Computed effects of sequence changes in an 88-residue minibinder against the Tir chaperone protein CesT

The target was the Tir chaperone protein (CesT) from *Variovorax*, in a sequence that may be one domain of the full protein.

Target sequence: MNQLQFNDICETTARALHVEPLQQDRRYSLSIDEVEVLMDFEDAEDSNALFFYIDLGDTDSHERAEVCEQLLQLNLRTHGTLRGAYAFDGGSSRAIFCGELRDGEALDGDFVAEMLRYHIDETKTAREVIGLRSSEGPGVLLASVLA

Starting binder sequence: SSLSDAEALLRIFEIAKKYNFDEEKVFKAVLADPELIALLEKYSGGRSLRKGFRRIFKWLVYMPDPIEREKDPEKILDKIVRALKAMQ

Backbone model:
């Protein structure tokens, strides 16, 4: 996937979700019902991979071993129902869901919007248990923490 | 009587497995089943049956590992219902 194809997908996705996208360098940031999402892609000629990262919140108020255990348990419980994995970013102390969509010739912005909505809904409990509720609208720009 | 959306989508998934996710073969087989056409029309957005089918088929492609390896009918149905919710 190249930058132009990725830009078109992200702009169409944002339009389908009725949100204003923020492009910084090669990546796109979306805020969907106060849930922060970062979009990226694999810049390779024969690649059709799109990545998305859903912010699950700050974990600084929790014991790190307990957070990591919970994320591992979530990965086991949701194995095969989500297109990605729960992760912990040690640099920012944020919990993140790391998603991946392949076969870019089948991808379009309307479908990507559906997949983002699906994964935001399916990760809601994790956000509520691990971090801040999405209704509080934390203003975290994932591009600034996932560099 | 008519199929529920979940029953129809599950049948389309079984057809997709039978034809190894070959989009044209799956579409042709689905069109041959009148009970499945209603689902295609519902998800076409007022457009062609191919548009409705392609929307459904993209979802089946992006869920093949979870659904293909599930042997528990209740878990398969749960995944199908979640996909339908996302397509609303």
């Amino acid at each position: 996937m190249n930058q132009l194809q990725f830009n078109d997908i992200c702009e169409t996705t944002a339009r389908a979700l009725h949100v204003e996208p923020l492009q910084q360098d090669r990546r796109y940031s979306l805020s969907i019902d106060e849930v922060e999402v970062l979009m990226d892609f694999e810049d390779a000629e024969d690649s059709n991979a799109l990545f998305f990262y859903i912010d699950l919140g700050d974990t600084d108020s929790h014991e790190r071993a307990e957070v990591c255990e919970q994320l591992l348990q979530l990965n086991l419980r949701t194995h095969g129902t989500l297109r990605g994995a729960y992760a912990f970013d040690g640099g920012s102390s944020r919990a993140i869901f790391c998603g991946e969509l392949r076969d870019g010739e089948a991808l379009d912005g309307d479908f990507v919007a559906e997949m983002l909505r699906y994964h935001i809904d399916e990760t809601k409990t994790a956000r509520e248990v691990i971090g801040l509720r999405s209704s509080e609208g934390p203003g975290v720009l994932l591009a600034s923490v996932l560099a | 009587s008519s199929l529920s959306d979940a029953e129809a989508l599950l049948r389309i998934f079984e057809i997709a497995k039978k034809y190894n996710f070959d989009e044209e073969k799956v579409f042709k087989a689905v069109l041959a089943d009148p009970e499945l056409i209603a689902l295609l029309e519902k998800y076409s957005g007022g457009r062609s049956l191919r548009k409705g089918f392609r929307r459904i088929f993209k979802w089946l492609v992006y869920m093949p590992d979870p659904i293909e390896r599930e042997k528990d009918p209740e878990k398969i149905l749960d995944k199908i219902v979640r996909a339908l919710k996302a397509m609303q």

The structures and binding effects below were computed, not measured, and are presumably reasonable guesses from a structure prediction model.

The first variant combined p.Lys58His and p.Trp59Phe, and its predicted affinity decreased relative to the starting design, which remained the running best. Both positions lie on binder helix 4. Lys58 had formed a salt bridge with target Asp108, hydrogen-bonded to the backbone of Ala106 and packed against Ala106 and Phe111. Trp59 had packed against target Phe111, Glu114, Met115 and Tyr118 and hydrogen-bonded to Glu114. Neither new side chain was placed reliably. Phenylalanine is aromatic but cannot make tryptophan's hydrogen bond, which may have contributed; the two changes were not separated.

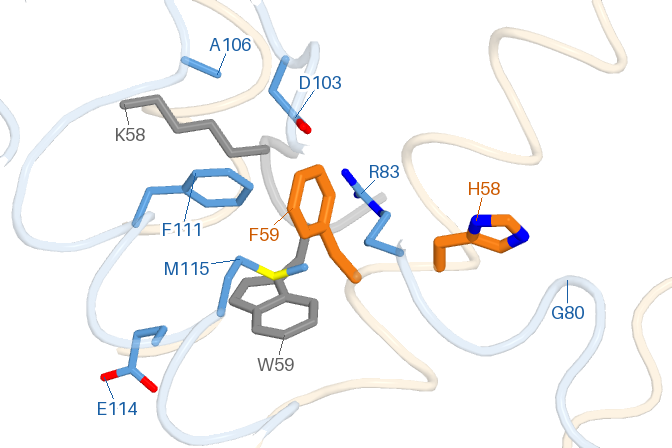
Close-up of p.Lys58His and p.Trp59Phe, with the old side chains in gray, the new ones in orange and target residues, including Asp103, Ala106, Phe111 and Glu114, in blue. Dashes in these pictures mark polar contacts in a single prediction; the text goes by what most predictions agree on, which may be fewer bonds.

The next variant carried p.Trp59Arg and p.Lys79His. Predicted affinity decreased, and the starting design was kept. Arg59 replaced the broad aromatic surface against target Phe111, Glu114, Met115 and Tyr118, while residue 79, on binder helix 6, had made only marginal contact with target Thr81. No dependable position was predicted for either replacement. Arginine could in principle pair with Glu114, but its charge probably suits the neighboring hydrophobic residues poorly. The share owed to each change is unknown.

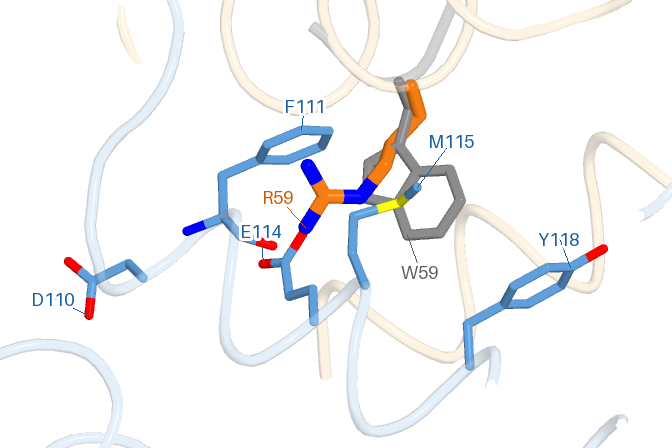
Close-up of p.Trp59Arg, with the variant laid onto the earlier design's pose, near target Phe111, Glu114, Met115 and Tyr118.

p.Ala86Ile was tested alone and gave a decrease in predicted affinity, leaving the running best as it was. Ala86 sits on binder helix 6, where its small side chain had packed against target Tyr118. The isoleucine had no reliably modeled position there. Its greater bulk may have been hard to fit beside the tyrosine ring.

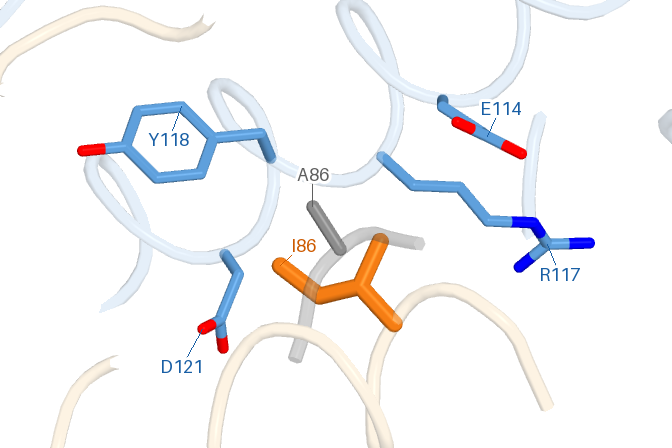
Close-up of p.Ala86Ile near target Glu114, Arg117, Tyr118 and Asp121.

With p.Trp59Val as the only change, predicted affinity again decreased, and the variant was not carried forward. Valine replaced the tryptophan that had packed against target Phe111, Glu114, Met115 and Tyr118 and hydrogen-bonded to Glu114. Its contacts could not be assigned with confidence. Valine is much smaller and has no side-chain hydrogen-bonding group, so it probably could not replace either part of that interaction.

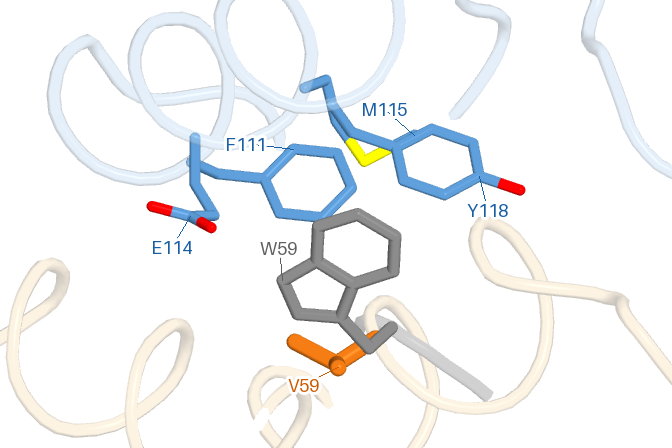
Close-up of p.Trp59Val near target Phe111, Glu114, Met115 and Tyr118.

p.Lys79Ile and p.Ala83Ile, both on binder helix 6, were introduced together. Predicted affinity increased, and this variant became the running best. Lys79 had only grazed target Thr81, and Ile79 made no lasting contact. Ala83 had made none, whereas Ile83 came to the edge of target Tyr118. Elsewhere, binder Met63 now packed against Thr81, and the backbone of Ala86 hydrogen-bonded to target Arg117. Added hydrophobic surface near Tyr118 may have helped, but the pair cannot be divided into separate effects.

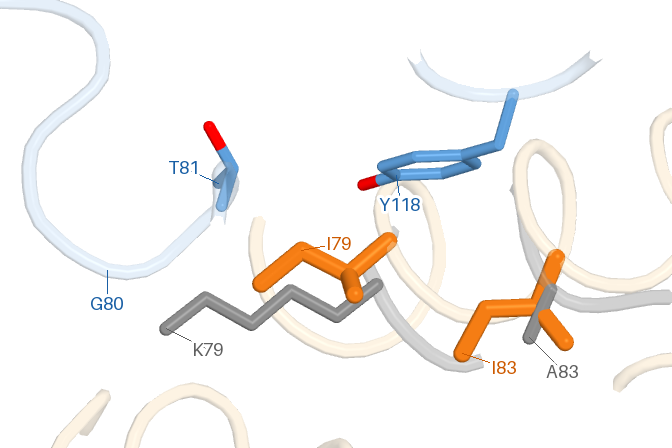
Close-up of p.Lys79Ile and p.Ala83Ile near target Gly80, Thr81 and Tyr118.

p.Ile83Asn changed one of those positions again, and predicted affinity decreased; Ile83 was retained. Asn83 actually packed against target Tyr118, which Ile83 had only approached. Other contacts shifted: Arg55 packed against Glu114, Ile79 against Tyr118 and Met87 against Arg117, while Trp59 lost its packing on Glu114, Arg82 lost its packing on Glu122, and the salt bridge between binder Lys85 and target Asp121 disappeared. The loss of that charge pair may have outweighed the local gain.

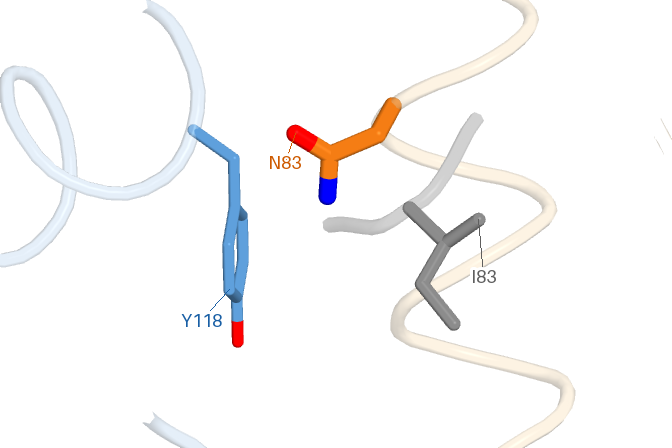
Close-up of p.Ile83Asn near target Tyr118.

The variant with p.Trp59Leu and p.Met63Leu showed a large decrease in predicted affinity, so the running best did not change. Trp59 still packed against target Phe111, Glu114, Met115 and Tyr118 and hydrogen-bonded to Glu114; Met63, in the loop after helix 4, packed against Thr81. Neither leucine was confidently placed. Leucine is hydrophobic but lacks both the aromatic ring and the hydrogen-bonding group of tryptophan, a likely handicap at position 59. How much Met63Leu contributed cannot be told.

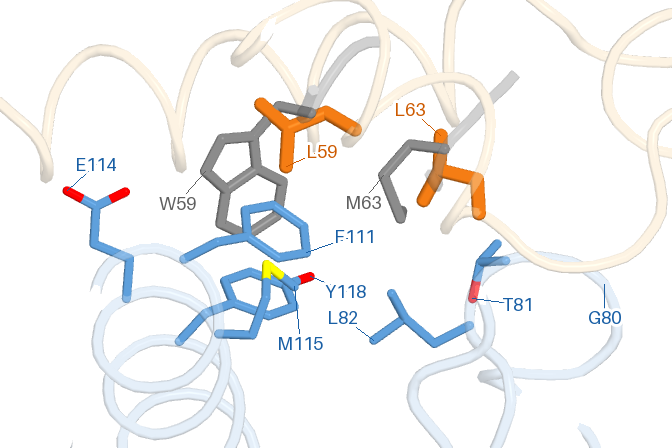
Close-up of p.Trp59Leu and p.Met63Leu near target residues including Thr81, Phe111, Glu114, Met115 and Tyr118.

p.Arg82Phe and p.Met87Gln, both on binder helix 6, also produced a large decrease in predicted affinity, and neither was kept. Arg82 had packed against target Glu122 and formed a salt bridge with it, while Met87 had packed against Glu114. The replacements had no trustworthy modeled contacts. Phenylalanine is uncharged and cannot pair with Glu122, which probably mattered, although the effect of Met87Gln was not isolated.

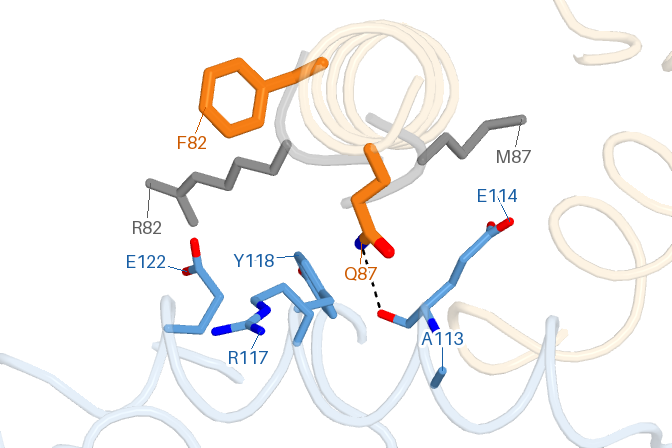
Close-up of p.Arg82Phe and p.Met87Gln near target Ala113, Glu114, Arg117, Tyr118 and Glu122.

For p.Arg55Lys, a single change on binder helix 4, predicted affinity fell by a large margin, and Arg55 stayed in the running best. The arginine had formed a salt bridge with target Glu114; the lysine could not be placed reliably. Because lysine is also positively charged, charge alone does not account for the result. Arginine's larger group, able to form more hydrogen bonds, may suit this glutamate better.

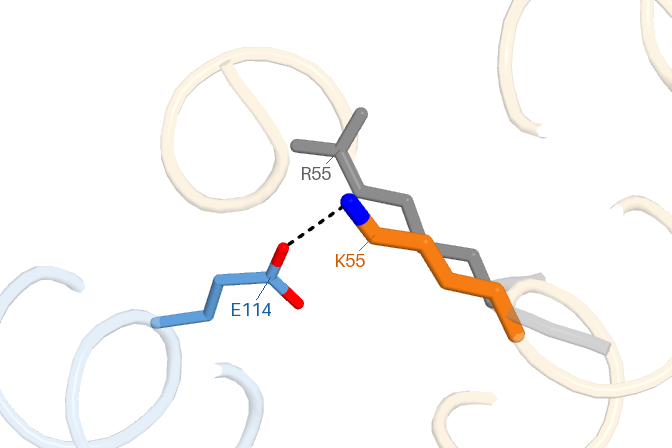
Close-up of p.Arg55Lys near target Glu114.

p.Trp59Thr, tested by itself, caused another large decrease in predicted affinity, and the running best was unchanged. The change removed the tryptophan's packing against target Phe111, Glu114, Met115 and Tyr118 and its hydrogen bond to Glu114, with no dependable contacts modeled in return. Threonine can hydrogen-bond, but it is probably too small to cover the same surface.

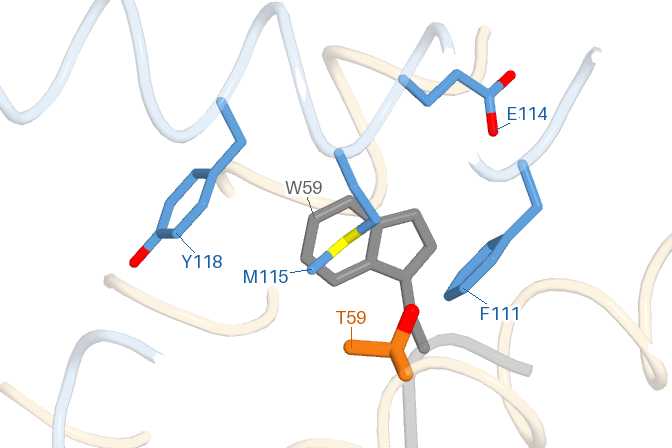
Close-up of p.Trp59Thr near target Phe111, Glu114, Met115 and Tyr118.

p.Ser2Pro, near the binder's start, and p.Val30Ala, on helix 2, were made together. Predicted affinity increased, and both changes were carried forward. Neither position had a lasting target contact before or after. The one recorded gain was elsewhere: the side chain of binder Tyr62 hydrogen-bonded to the backbone of target Arg102. How such distant changes would produce that gain is not evident from the contacts, and their separate contributions are unknown.

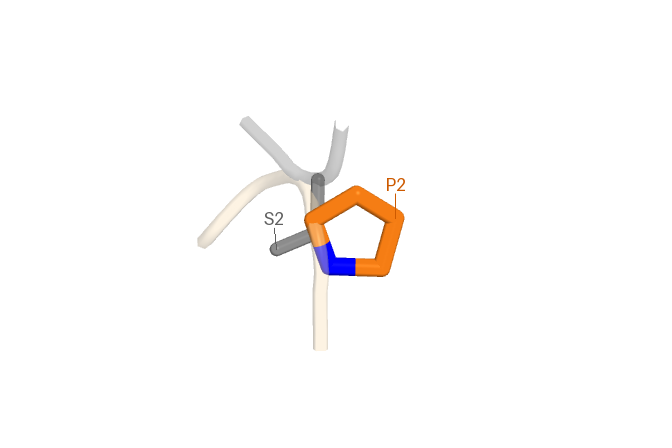
Close-up of p.Ser2Pro, with no target residue close enough to be drawn.

p.Leu9Phe, on binder helix 1, increased predicted affinity and was added to the running best. Neither the leucine nor the phenylalanine touched the target steadily, and no contact changed elsewhere. The interface therefore offers no explanation; an effect on the binder's own packing is possible, since phenylalanine is larger and aromatic, but this was not shown.

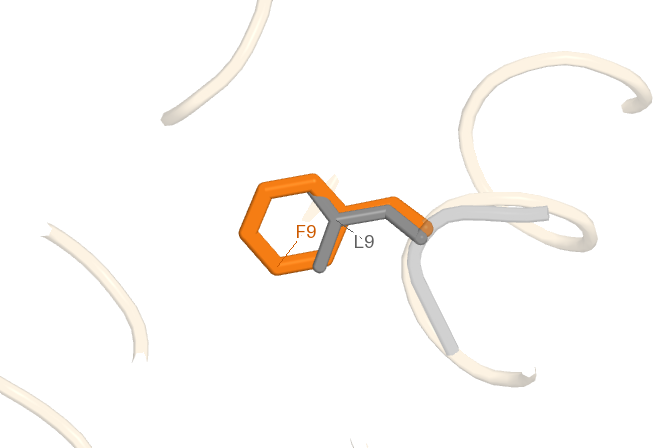
Close-up of p.Leu9Phe, with no target residue close enough to be drawn.

p.Arg55Leu returned to the helix 4 position facing target Glu114, and predicted affinity decreased, so the arginine was kept. Leu55 made only slight contact with Glu114, and the salt bridge was gone. An uncharged, hydrophobic side chain cannot pair with a glutamate, which is the likely reason.

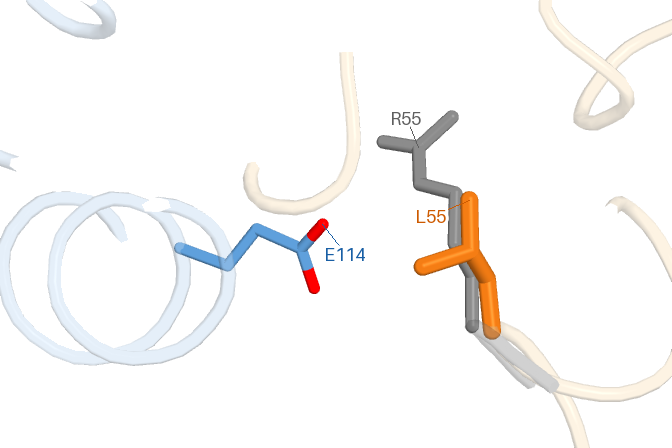
Close-up of p.Arg55Leu near target Glu114.

The variant p.Val81Asn, on binder helix 6, had increased predicted affinity and became the running best. Residue 81 had no steady target contact as valine or as asparagine, and the rest of the interface showed no recorded change. The contacts do not explain the gain. Asparagine is more polar and might suit a position facing water, but that remains a guess.

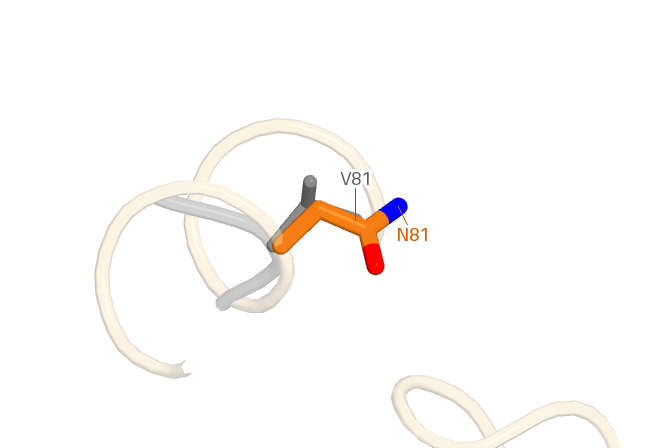
Close-up of p.Val81Asn, with no target residue close enough to be drawn.

p.Asp65His, on binder helix 5, was paired with p.Ala86Gln on helix 6. Predicted affinity decreased, and the pair was dropped. Residue 65 stayed at the margin of target Gly80 in both forms. Gln86 kept the backbone hydrogen bond to Arg117 and the packing against Arg117 and Tyr118, and it added packing on Glu114 and a hydrogen bond to Asp121. Met63 lost its packing on target His119. These extra contacts do not explain the decrease; the larger side chain may carry a cost that they do not reveal.

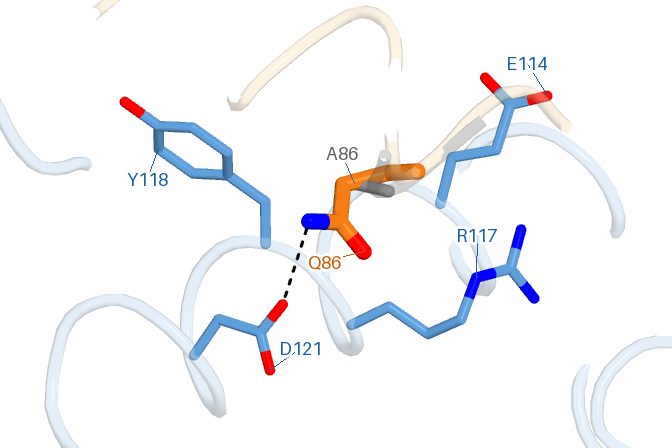
Close-up of p.Ala86Gln near target Glu114, Arg117, Tyr118 and Asp121.

p.Asp65Lys and p.Arg69Lys, both on binder helix 5, left predicted affinity essentially unchanged, and the running best was not replaced. Lys65 packed against target Gly80, which Asp65 had only approached. Lys69 kept the side-chain hydrogen bond to the backbone of His79 but lost arginine's packing on Gly80. Met63 again lost its contact with His119. The small gains and losses may have offset one another.

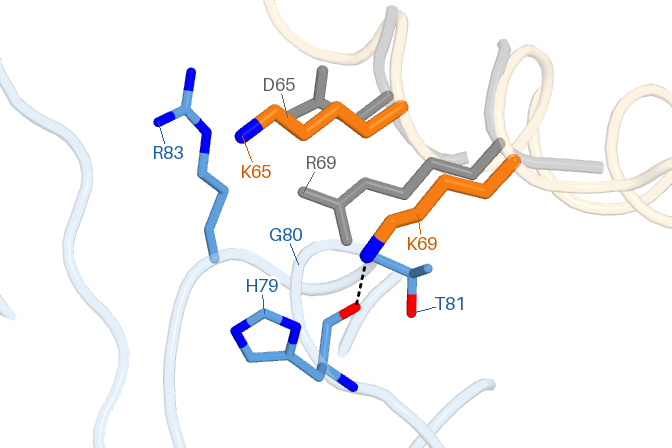
Close-up of p.Asp65Lys and p.Arg69Lys near target His79, Gly80, Thr81 and Arg83.

p.Tyr62Arg, on binder helix 4, was combined with p.Ala86Ile on helix 6, and predicted affinity dropped by a large margin; neither change was adopted. Tyr62 had packed against target Arg83, Leu101, Arg102, Leu107, Phe111 and Met115, with its backbone hydrogen-bonded to Arg83 and its side chain to the backbone of Arg102. Ala86 had packed against Arg117 and Tyr118, with a backbone hydrogen bond to Arg117. Neither replacement was confidently positioned. Placing arginine near target Arg83 and Arg102 probably introduced repulsion, but Ala86Ile may also have contributed.

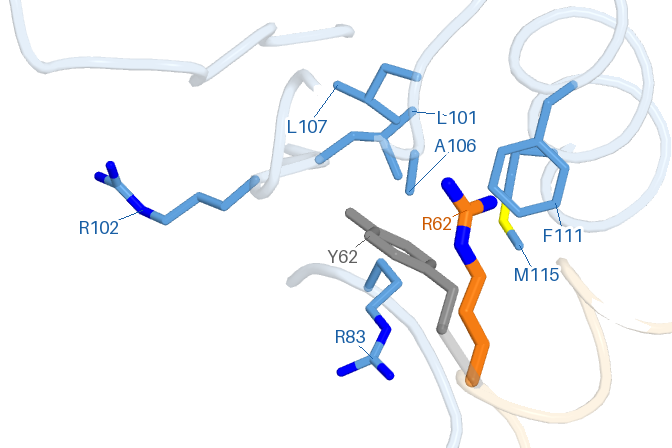
Close-up of p.Tyr62Arg, with the variant laid onto the earlier design's pose, near target residues including Arg83, Leu101, Arg102, Phe111 and Met115.

The overall best design was therefore the one carrying Ser2Pro, Leu9Phe, Val30Ala, Lys79Ile, Val81Asn and Ala83Ile, with a predicted affinity far above that of the starting design.

Final binder sequence: SPLSDAEAFLRIFEIAKKYNFDEEKVFKAALADPELIALLEKYSGGRSLRKGFRRIFKWLVYMPDPIEREKDPEKILDIINRILKAMQ

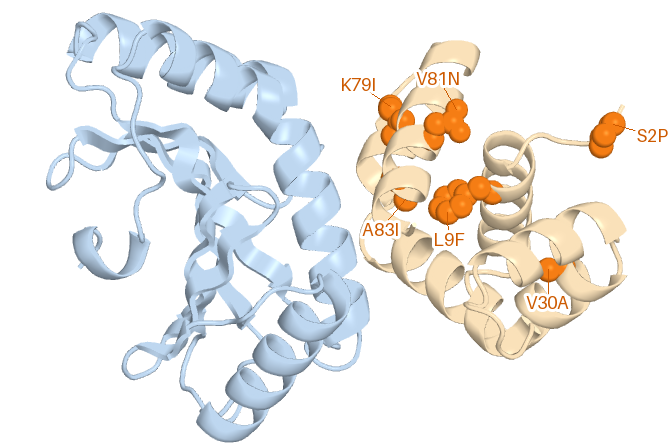
The whole final complex, with the target in pale blue, the binder in pale orange and the side chains that differ from the start shown as orange spheres.

For this target, the predictions favor a binder helix that presents a large aromatic residue to Phe111, Glu114, Met115 and Tyr118. Tryptophan at position 59 filled that role; valine and threonine were each unfavorable alone, and phenylalanine, arginine and leucine were unfavorable in combinations. Tyrosine at position 62 appears suited to the surface around Arg83, Arg102 and Phe111, although its replacement was tested only alongside another change.

The acidic target residues favor positively charged partners. Arg55 faces Glu114, and neither lysine nor leucine was an adequate substitute in the predictions. Lys58 with Asp108, Arg82 with Glu122 and Lys85 with Asp121 follow the same pattern, though with less direct evidence. Near Tyr118, isoleucine at position 83 was favored over asparagine, while position 86 is best kept as alanine: isoleucine was unfavorable alone, and glutamine was unfavorable in a pair. Positions 65 and 69, beside the His79–Gly80 loop, seem more tolerant, at least of lysine at both.

The predictions advise against trimming the central tryptophan, removing positive charge opposite the acidic residues or adding bulk at position 86. They also favor some changes away from the interface, at positions 2 and 30 together and at 9 and 81 individually, for reasons the contacts do not supply.